Changing a nanobody against a Xanthomonas DUF6911 family protein

A glutamate on one of the target's strands is the most distinctive residue of this site, a negatively charged hydrogen-bond partner near the small, nonpolar side chains of a helix. The target is a DUF6911 family protein from Xanthomonas, possibly just one domain of it, and the binder is a 113-residue nanobody. All structures and outcomes here are computed, not measured, and reflect how a model judges each variant's interface.

Target sequence: MSIIEEKMIKLGGYILSKDGEREQLTVLPNPSLSDVENYIDALSLSSGALSAWIDPKPEIGPYDLRLHAECGRFIIMLCKYMEDGDHEVDDILNTEAEKRTTEILGKPYYESSVTRNIDLIKMCFSDFLKKGNISPENLVTDW

Starting nanobody: DVQLVESGGGLVQPGGSLRLSCAASESILSNNIMAWYRQGPGEQRELVAVIFKGGSTFYADSVKGRFTISRDNAKNMVYLLMSNLRPEDTAVYYCNRLGRSPWGQGTQVTVSS

Backbone model:
């Protein structure tokens, strides 16, 4: 059994109805890769958010992988606790090639951090489920 | 006992309509999210439509405006109404709880000019 099972990862989020109301996704403890992929597939047709988080939260390091989706566009962020007690949110696909922003779910993000590549999103969640972190080869910035 | 039985497929001319039906055990319908998938010749299975617990529905771009997913909890049924069918809609159609086992045998839809 991996250390992740003892710290438990949970999966949850919401979709937005066409009227803008949130409909909660059932929170799944210890999700399978299929559970994650299926929620991501549903979000690829809709708009909303998905989070995989470590419970209980670690004192240092990654604790939450967040996905925001809007009409087939994705932004994925890794949330980490730092040694000094602050936290950092890393737009893990950001190439820093472009300073122009676009909105996803009403919030601005750099266009270079936004992707339509659903397989890349699934790979990031797979890594997080397995390691509690993201593989360096999928990251613009190592941590 | 968990079962999914798709029906209502057939041969239809372009521009035609079909209604697919899915009989699901009560325990599957209580799982909140139901979907239709399709798999064309030599292709991977793809998500076509989804209906969430609250009744919200969403569709792949290729079928928006032509397909309608619905459910009838009293009858334990999920439906896919397909209209204005095109040859590229030819596939085996599967009803499923968002990609989870078990899968039914599917129902063949063939749109032939």
């Amino acid at each position: 059994m991996s250390i992740i099972e003892e710290k438990m990862i949970k999966l949850g989020g919401y979709i937005l109805s066409k009227d803008g109301e949130r409909e909660q996704l059932t929170v799944l403890p210890n999700p399978s890769l299929s559970d994650v992929e299926n929620y991501i597939d549903a979000l690829s047709l809709s708009s909303g958010a998905l989070s995989a988080w470590i419970d209980p939260k670690p004192e240092i390091g990654p604790y939450d992988l967040r996905l925001h989706a809007e009409c087939g566009r994705f932004i994925i962020m890794l949330c980490k606790y730092m040694e000094d007690g602050d936290h950092e949110v890393d737009d893990i696909l950001n190439t820093e090639a472009e300073k122009r922003t676009t909105e996803i779910l009403g919030k601005p993000y750099y266009e270079s951090s936004v992707t339509r590549n659903i397989d890349l999103i699934k790979m990031c969640f797979s890594d997080f489920l397995k390691k509690g972190n993201i593989s360096p080869e999928n990251l613009v910035t190592d941590w | 006992d968990v079962q999914l039985v798709e029906s209502g497929g057939g041969l239809v001319q372009p521009g035609g309509s079909l209604r697919l039906s899915c009989a699901a055990s009560e325990s599957i319908l209580s799982n909140n999210i139901m979907a239709w998938y399709r798999q064309g010749p030599g292709e991977q299975r793809e998500l076509v439509a989804v209906i969430f617990k609250g009744g919200s529905t969403f569709y792949a771009d290729s079928v928006k405006g032509r397909f309608t997913i619905s459910r009838d909890n009293a009858k334990n049924m999920v439906y896919l109404l397909m209209s204005n069918l095109r040859p590229e809609d030819t596939a085996v159609y599967y009803c499923n709880r968002l990609g989870r086992s078990p899968w039914g045998q599917g129902t063949q839809v063939t749109v032939s000019s």

Numbering runs sequentially along each chain, with no antibody scheme. At the start, the binder's CDR2 loop hydrogen-bonds to that glutamate, Glu23, through Ser56 and the backbone of Lys53 and Gly54. Its Phe52 and Phe58 bridge the target's strand and helix, while framework Leu47 and CDR3 Leu98 rest against the helix.

Step 1. On this prediction, L98W would make binding much weaker. The binder's Leu98 lies against the target's Asn38 and Ala42, with a backbone hydrogen bond to Asn38. With tryptophan the model finds no reliable way to seat the binder, perhaps because the large, rigid ring fits this part of the helix poorly. Leucine stays.

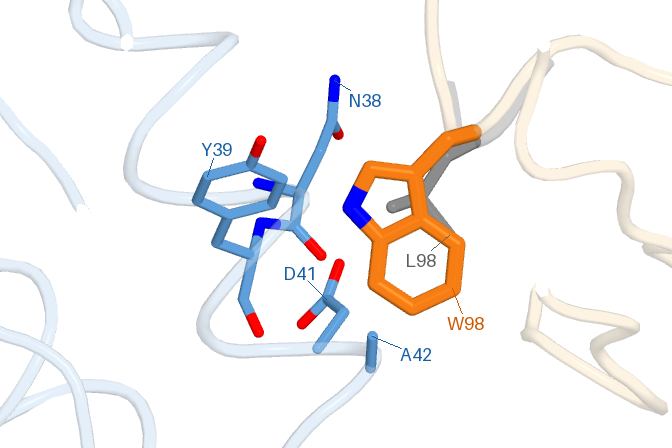
L98W laid onto the earlier design's pose near target Asn38, Tyr39, Asp41 and Ala42, with the old side chain gray, the new one orange and target residues blue. Only one of the repeated predictions is pictured each time, with dashes for its possible hydrogen bonds; some don't hold up in repeat predictions, and the text doesn't count them.

Step 2. My guess from the model is that Y59S strengthens binding. This CDR2 position only grazes the target's Leu45, whether it holds tyrosine or the small, polar serine, so direct contacts do not explain the gain. The effect may come through the way the loop sits. Ser59 is carried forward.

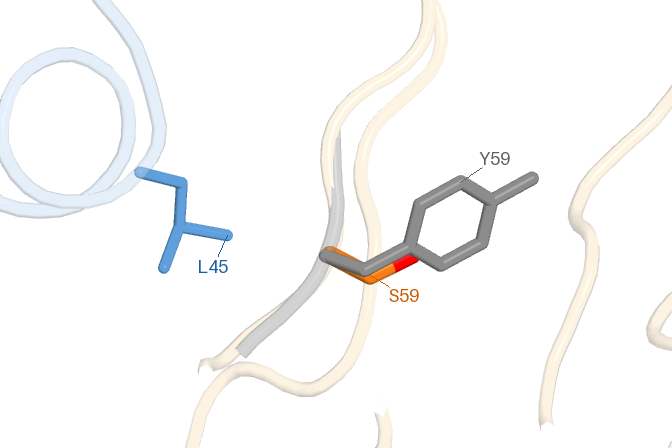
Y59S beside target Leu45.

Step 3. For the modelled complex, K53R is a strongly affinity-reducing change. In the best design so far, the binder's Lys53 hydrogen-bonds to the target's Thr26 and, through its backbone, to Glu23. Arginine keeps the positive charge but spreads it over a broad, flat tip, and the binder's placement becomes uncertain. Charge alone seems insufficient, and lysine is retained.

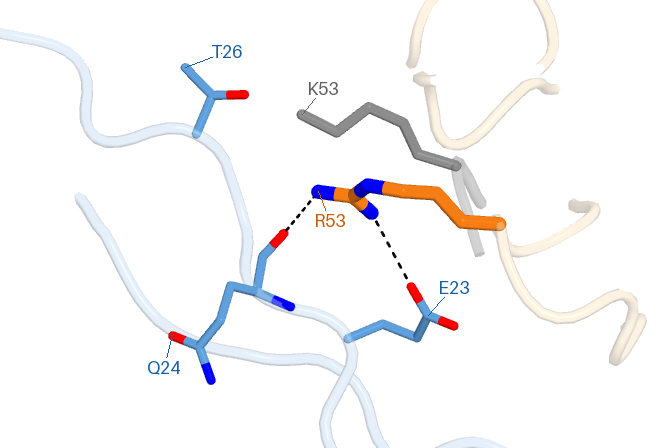
K53R near target Glu23, Gln24 and Thr26.

Step 4. Set against the best design so far, L98M is predicted to bind far less well. The binder's Leu98 now touches the target's Tyr39 as well as Asn38 and Ala42. Methionine is nonpolar and similar in size, yet it gives no trustworthy arrangement of the complex. Since tryptophan also fares badly, I infer that leucine's compact, branched shape matters, and it remains.

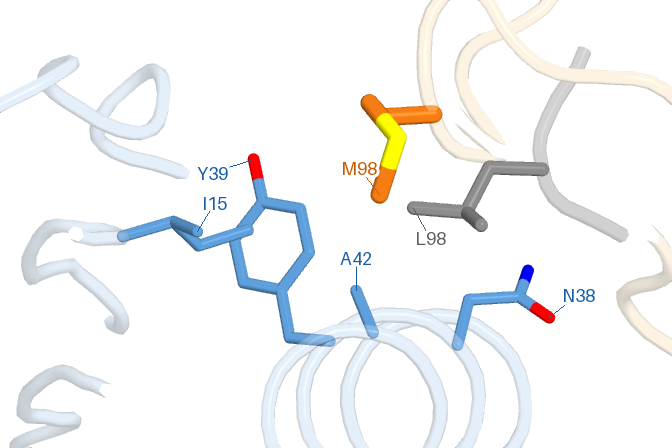
L98M near target Ile15, Asn38, Tyr39 and Ala42.

Step 5. Consider F58Y, which is expected to worsen binding sharply. The ring of the binder's Phe58 sits against the target's Lys18, Leu45 and Ser46. Tyrosine adds only a hydroxyl, but the model can no longer dock the binder with confidence. That group may lack room or a hydrogen-bond partner here. Phenylalanine stays.

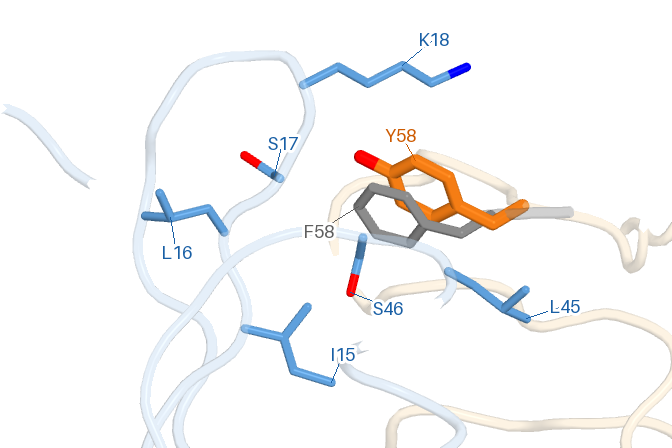
F58Y among target Ile15, Leu16, Ser17, Lys18, Leu45 and Ser46.

Step 6. For G55A, the computed call is weaker binding than the best design so far. Glycine and alanine at this CDR2 position are both at the very edge of contact with the target's Glu23, so the interface offers no explanation. Glycine allows backbone angles that alanine resists, which may help the loop turn. The change is dropped.

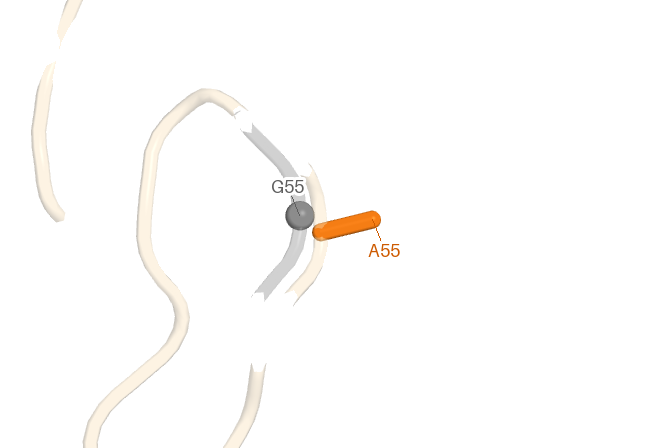
G55A, with no target residue close enough to be drawn.

Step 7. G99L would, on this prediction, make binding much weaker. The binder's Gly99, in CDR3, just brushes the target's Asn38, and with leucine there is no dependable pose to inspect. A bulky side chain could crowd the helix or distort the loop beside Leu98. Gly99 is kept.

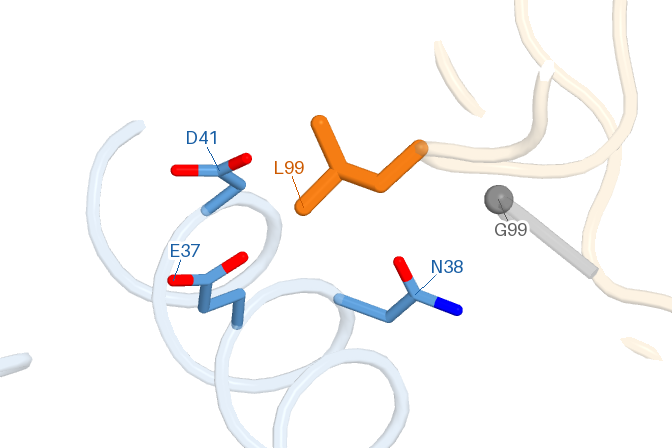
G99L near target Glu37, Asn38 and Asp41.

Step 8. My reading of the prediction is that K53H greatly weakens binding. The binder's lysine bonds to the target's Glu23 and Thr26, whereas the shorter, mostly neutral histidine leaves the complex without a convincing geometry. Taken with arginine, this suggests a preference for a slender, flexible side chain with a small charged tip. Lysine stays again.

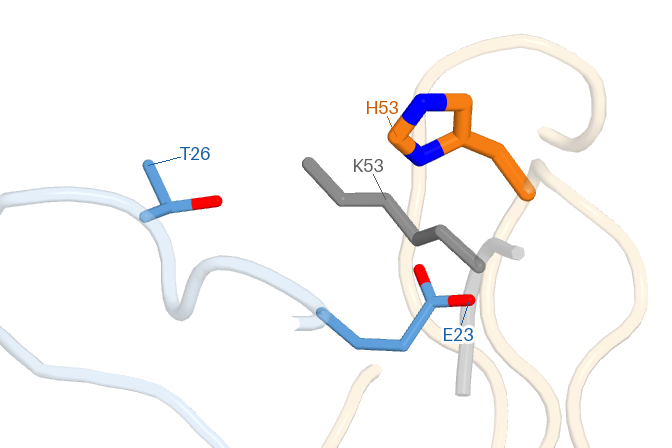
K53H near target Glu23 and Thr26.

Step 9. T57Q is an affinity-reducing change in the computed complex. The binder's Thr57, in CDR2, lightly touches the target's Lys18, while the longer glutamine finds no steady partner. Elsewhere, the binder's Leu47 gains target Ala42, Phe52 exchanges target Leu25 for Leu16 and Ser17, and Leu98 loses both its hydrogen bond and its packing with target Asn38. These mixed shifts do not single out a cause, and the change is set aside.

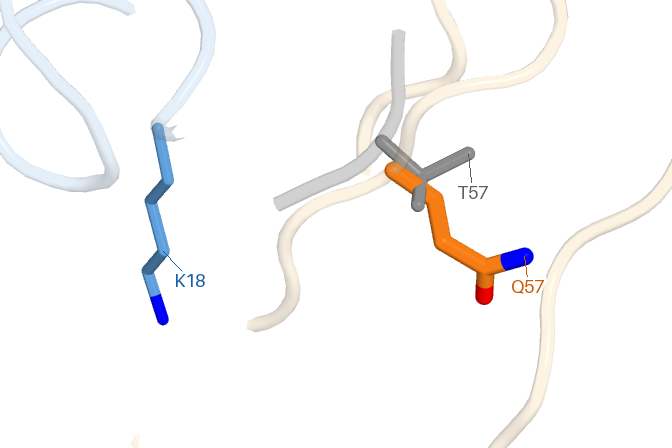
T57Q beside target Lys18.

Step 10. When G54Y is compared with the best design so far, its predicted binding is inferior. The backbone of the binder's Gly54 hydrogen-bonds to the target's Glu23. Tyrosine leans against that glutamate, but the bond is gone. Packing is probably a poor substitute for a hydrogen bond at this charged residue, so glycine remains.

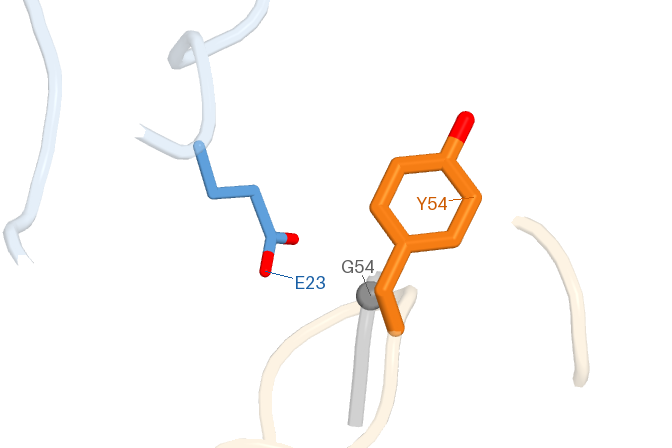
G54Y beside target Glu23.

Step 11. Take V50L, which the model expects to improve binding greatly. The binder's Val50, in CDR2, hardly reaches the target's Leu45, whereas the longer leucine settles against Ala42, whose small methyl group leaves room for a nonpolar partner. The pose shifts: the binder's Ile33 meets target Glu23, Phe52 moves from target Leu25 to Leu16 and Ser17, and Leu98 gives up its bond and packing with target Asn38. The same Phe52 and Leu98 shifts accompany a loss in step 9, so the new contact with Ala42 is the likelier source of the gain. Leu50 joins Ser59 in the best design so far.

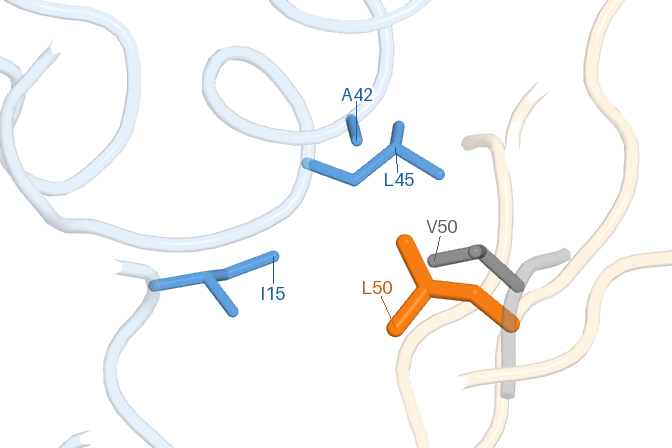
V50L near target Ile15, Ala42 and Leu45.

Step 12. The modelled verdict on S56R is much weaker binding. The binder's Ser56, in CDR2, now nestles against the target's Ser17, and with arginine the model cannot settle on a position for the binder. Target Asp19 and Glu23 offer negative charge nearby, but the long side chain probably cannot fit this close approach to the strand. Serine is retained.

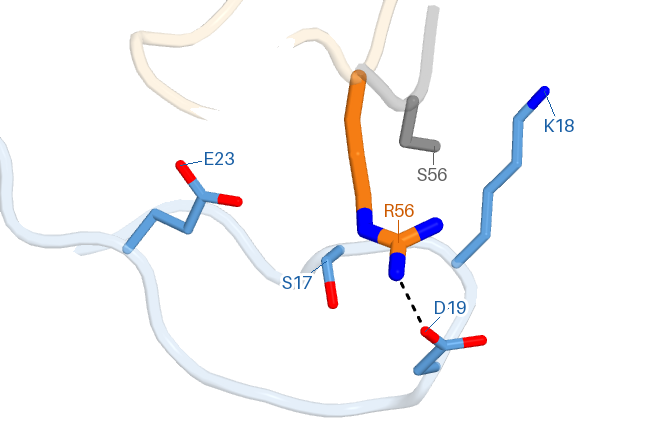
S56R near target Ser17, Lys18, Asp19 and Glu23.

Step 13. On this prediction, T57A would leave binding about the same. Threonine and alanine on the binder both skim the target's Lys18, suggesting that threonine's hydroxyl contributes little. Alanine is tolerated where glutamine was not, though in a different background. With nothing gained, Thr57 stays.

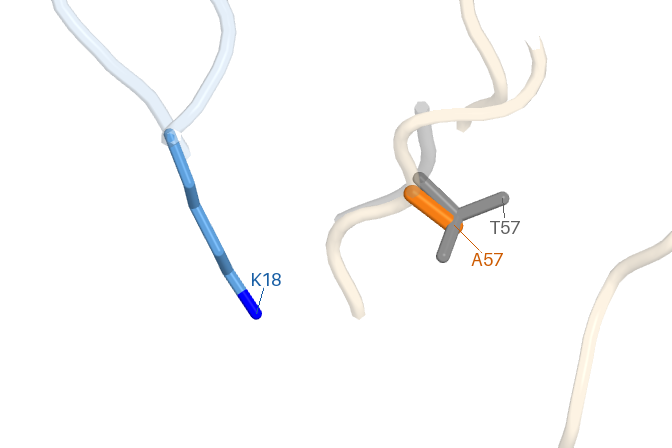
T57A beside target Lys18.

Step 14. Going by the model, my guess is that K53V weakens binding. The binder's Lys53 now lies along the target's Glu23 and bonds to it through the backbone. Valine preserves both interactions, although the binder's Ile33 loses touch with Glu23. Losing lysine's reach and its positive charge beside an acid may account for the cost. The change is not kept.

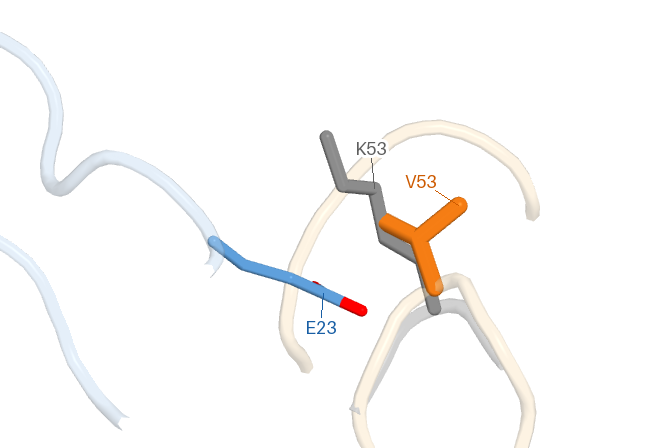
K53V beside target Glu23.

Step 15. For the binder in complex with the target, F52L is predicted to enhance affinity. The binder's Phe52 covers the target's Ile15, Leu16, Ser17 and Glu23, and leucine keeps all but Leu16. The binder's Ser56 gains target Lys18, while Ile33 loses Glu23, Phe58 loses Ser17, and Gly99 loses a backbone hydrogen bond to Asn38. More contact is evidently not always better, and I suspect the smaller side chain lets CDR2 sit more comfortably on the strand. Leu52 is carried forward.

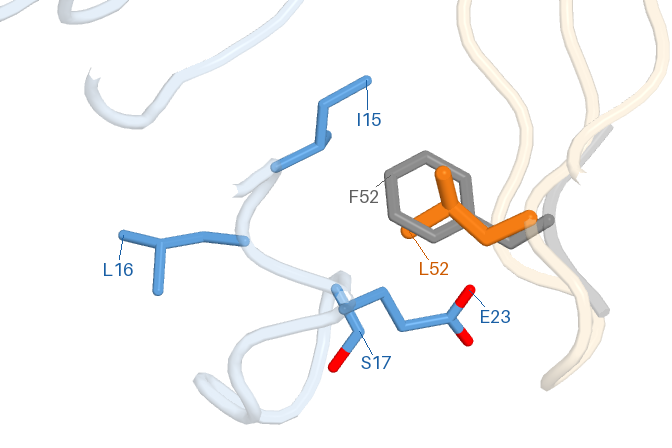
F52L against target Ile15, Leu16, Ser17 and Glu23.

Step 16. Set beside the best design so far, R100Y is about indistinguishable in computed binding. The binder's Arg100, in CDR3, touches and hydrogen-bonds to the target's Thr26, which tyrosine scarcely reaches. Meanwhile the binder's Tyr37 gains packing and a hydrogen bond with target Asn38, so loss and gain may cancel. Arginine remains.

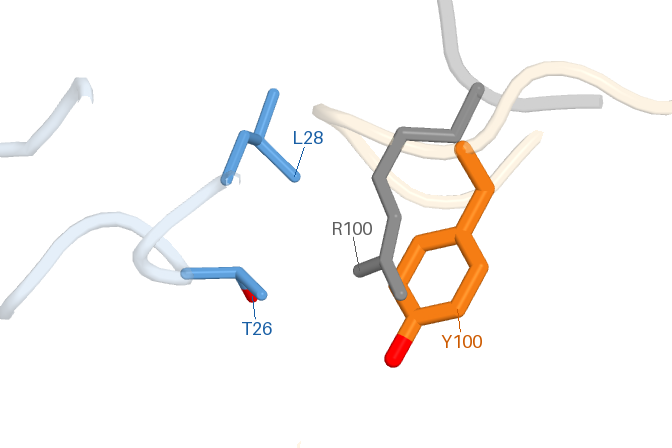
R100Y near target Thr26 and Leu28.

Step 17. Consider L52A, which is expected to worsen binding. The binder's Leu52 spans the target's Ile15, Ser17 and Glu23, but alanine reaches only Glu23. The binder's Leu50 picks up Ile15, apparently without making good the loss. With phenylalanine seemingly too bulky and alanine too small, leucine stays.

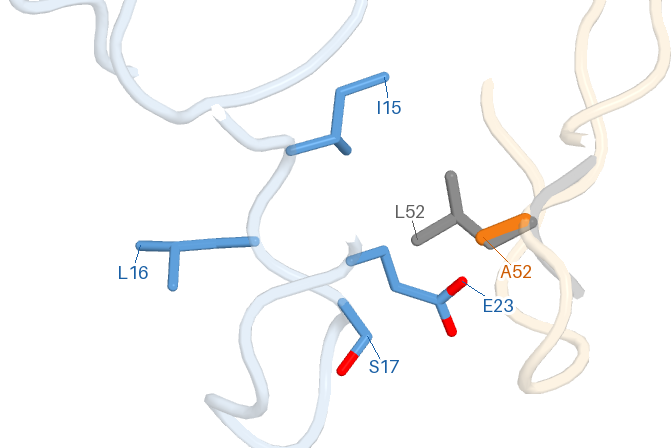
L52A near target Ile15, Leu16, Ser17 and Glu23.

The best design overall carries Y59S, V50L and F52L. It has a confidently modelled interface and is predicted to bind far better than the starting nanobody.

Final nanobody: DVQLVESGGGLVQPGGSLRLSCAASESILSNNIMAWYRQGPGEQRELVALILKGGSTFSADSVKGRFTISRDNAKNMVYLLMSNLRPEDTAVYYCNRLGRSPWGQGTQVTVSS

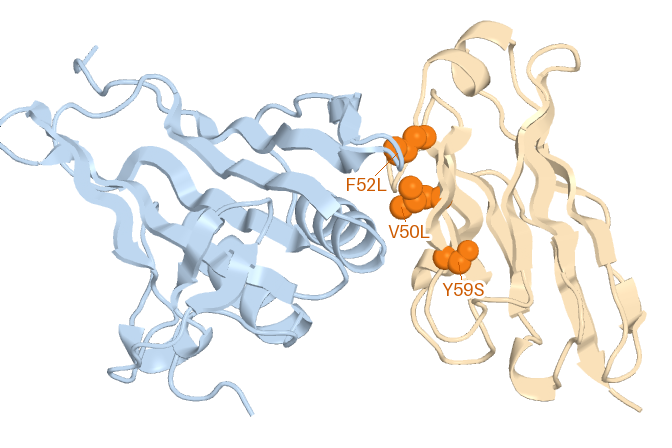
The whole final complex, with the target pale blue, the binder pale orange and the side chains that differ from the start as orange spheres.

Along the target's helix, the predictions favor branched, medium-sized nonpolar side chains. The binder's Leu47, Leu50 and Leu98 gather around target Ala42, with Leu47 also covering Asp41 and Leu45, and Leu98 reaching Tyr39. Beside them, binder position 58 prefers phenylalanine to tyrosine against target Lys18, Leu45 and Ser46.

Along the strands, they favor leucine at binder position 52 over target Ile15 and Ser17, and a loop that offers its backbone to Glu23, with Lys53 and Gly54 supplying the hydrogen bonds and Gly55 alongside. Small residues suit binder positions 56 and 57, which hydrogen-bond to target Lys18 in the final design. Serine is preferred to tyrosine at 59 for reasons the contacts leave open, and position 100 accepts arginine or tyrosine.

The predictions argue against enlarging the binder's glycines at 54, 55 and 99, putting long side chains at 56 or 57, or trimming 52 to alanine. Even seemingly conservative swaps are disfavored at Lys53, Phe58 and Leu98, where this target appears to want a particular shape as much as a particular chemistry.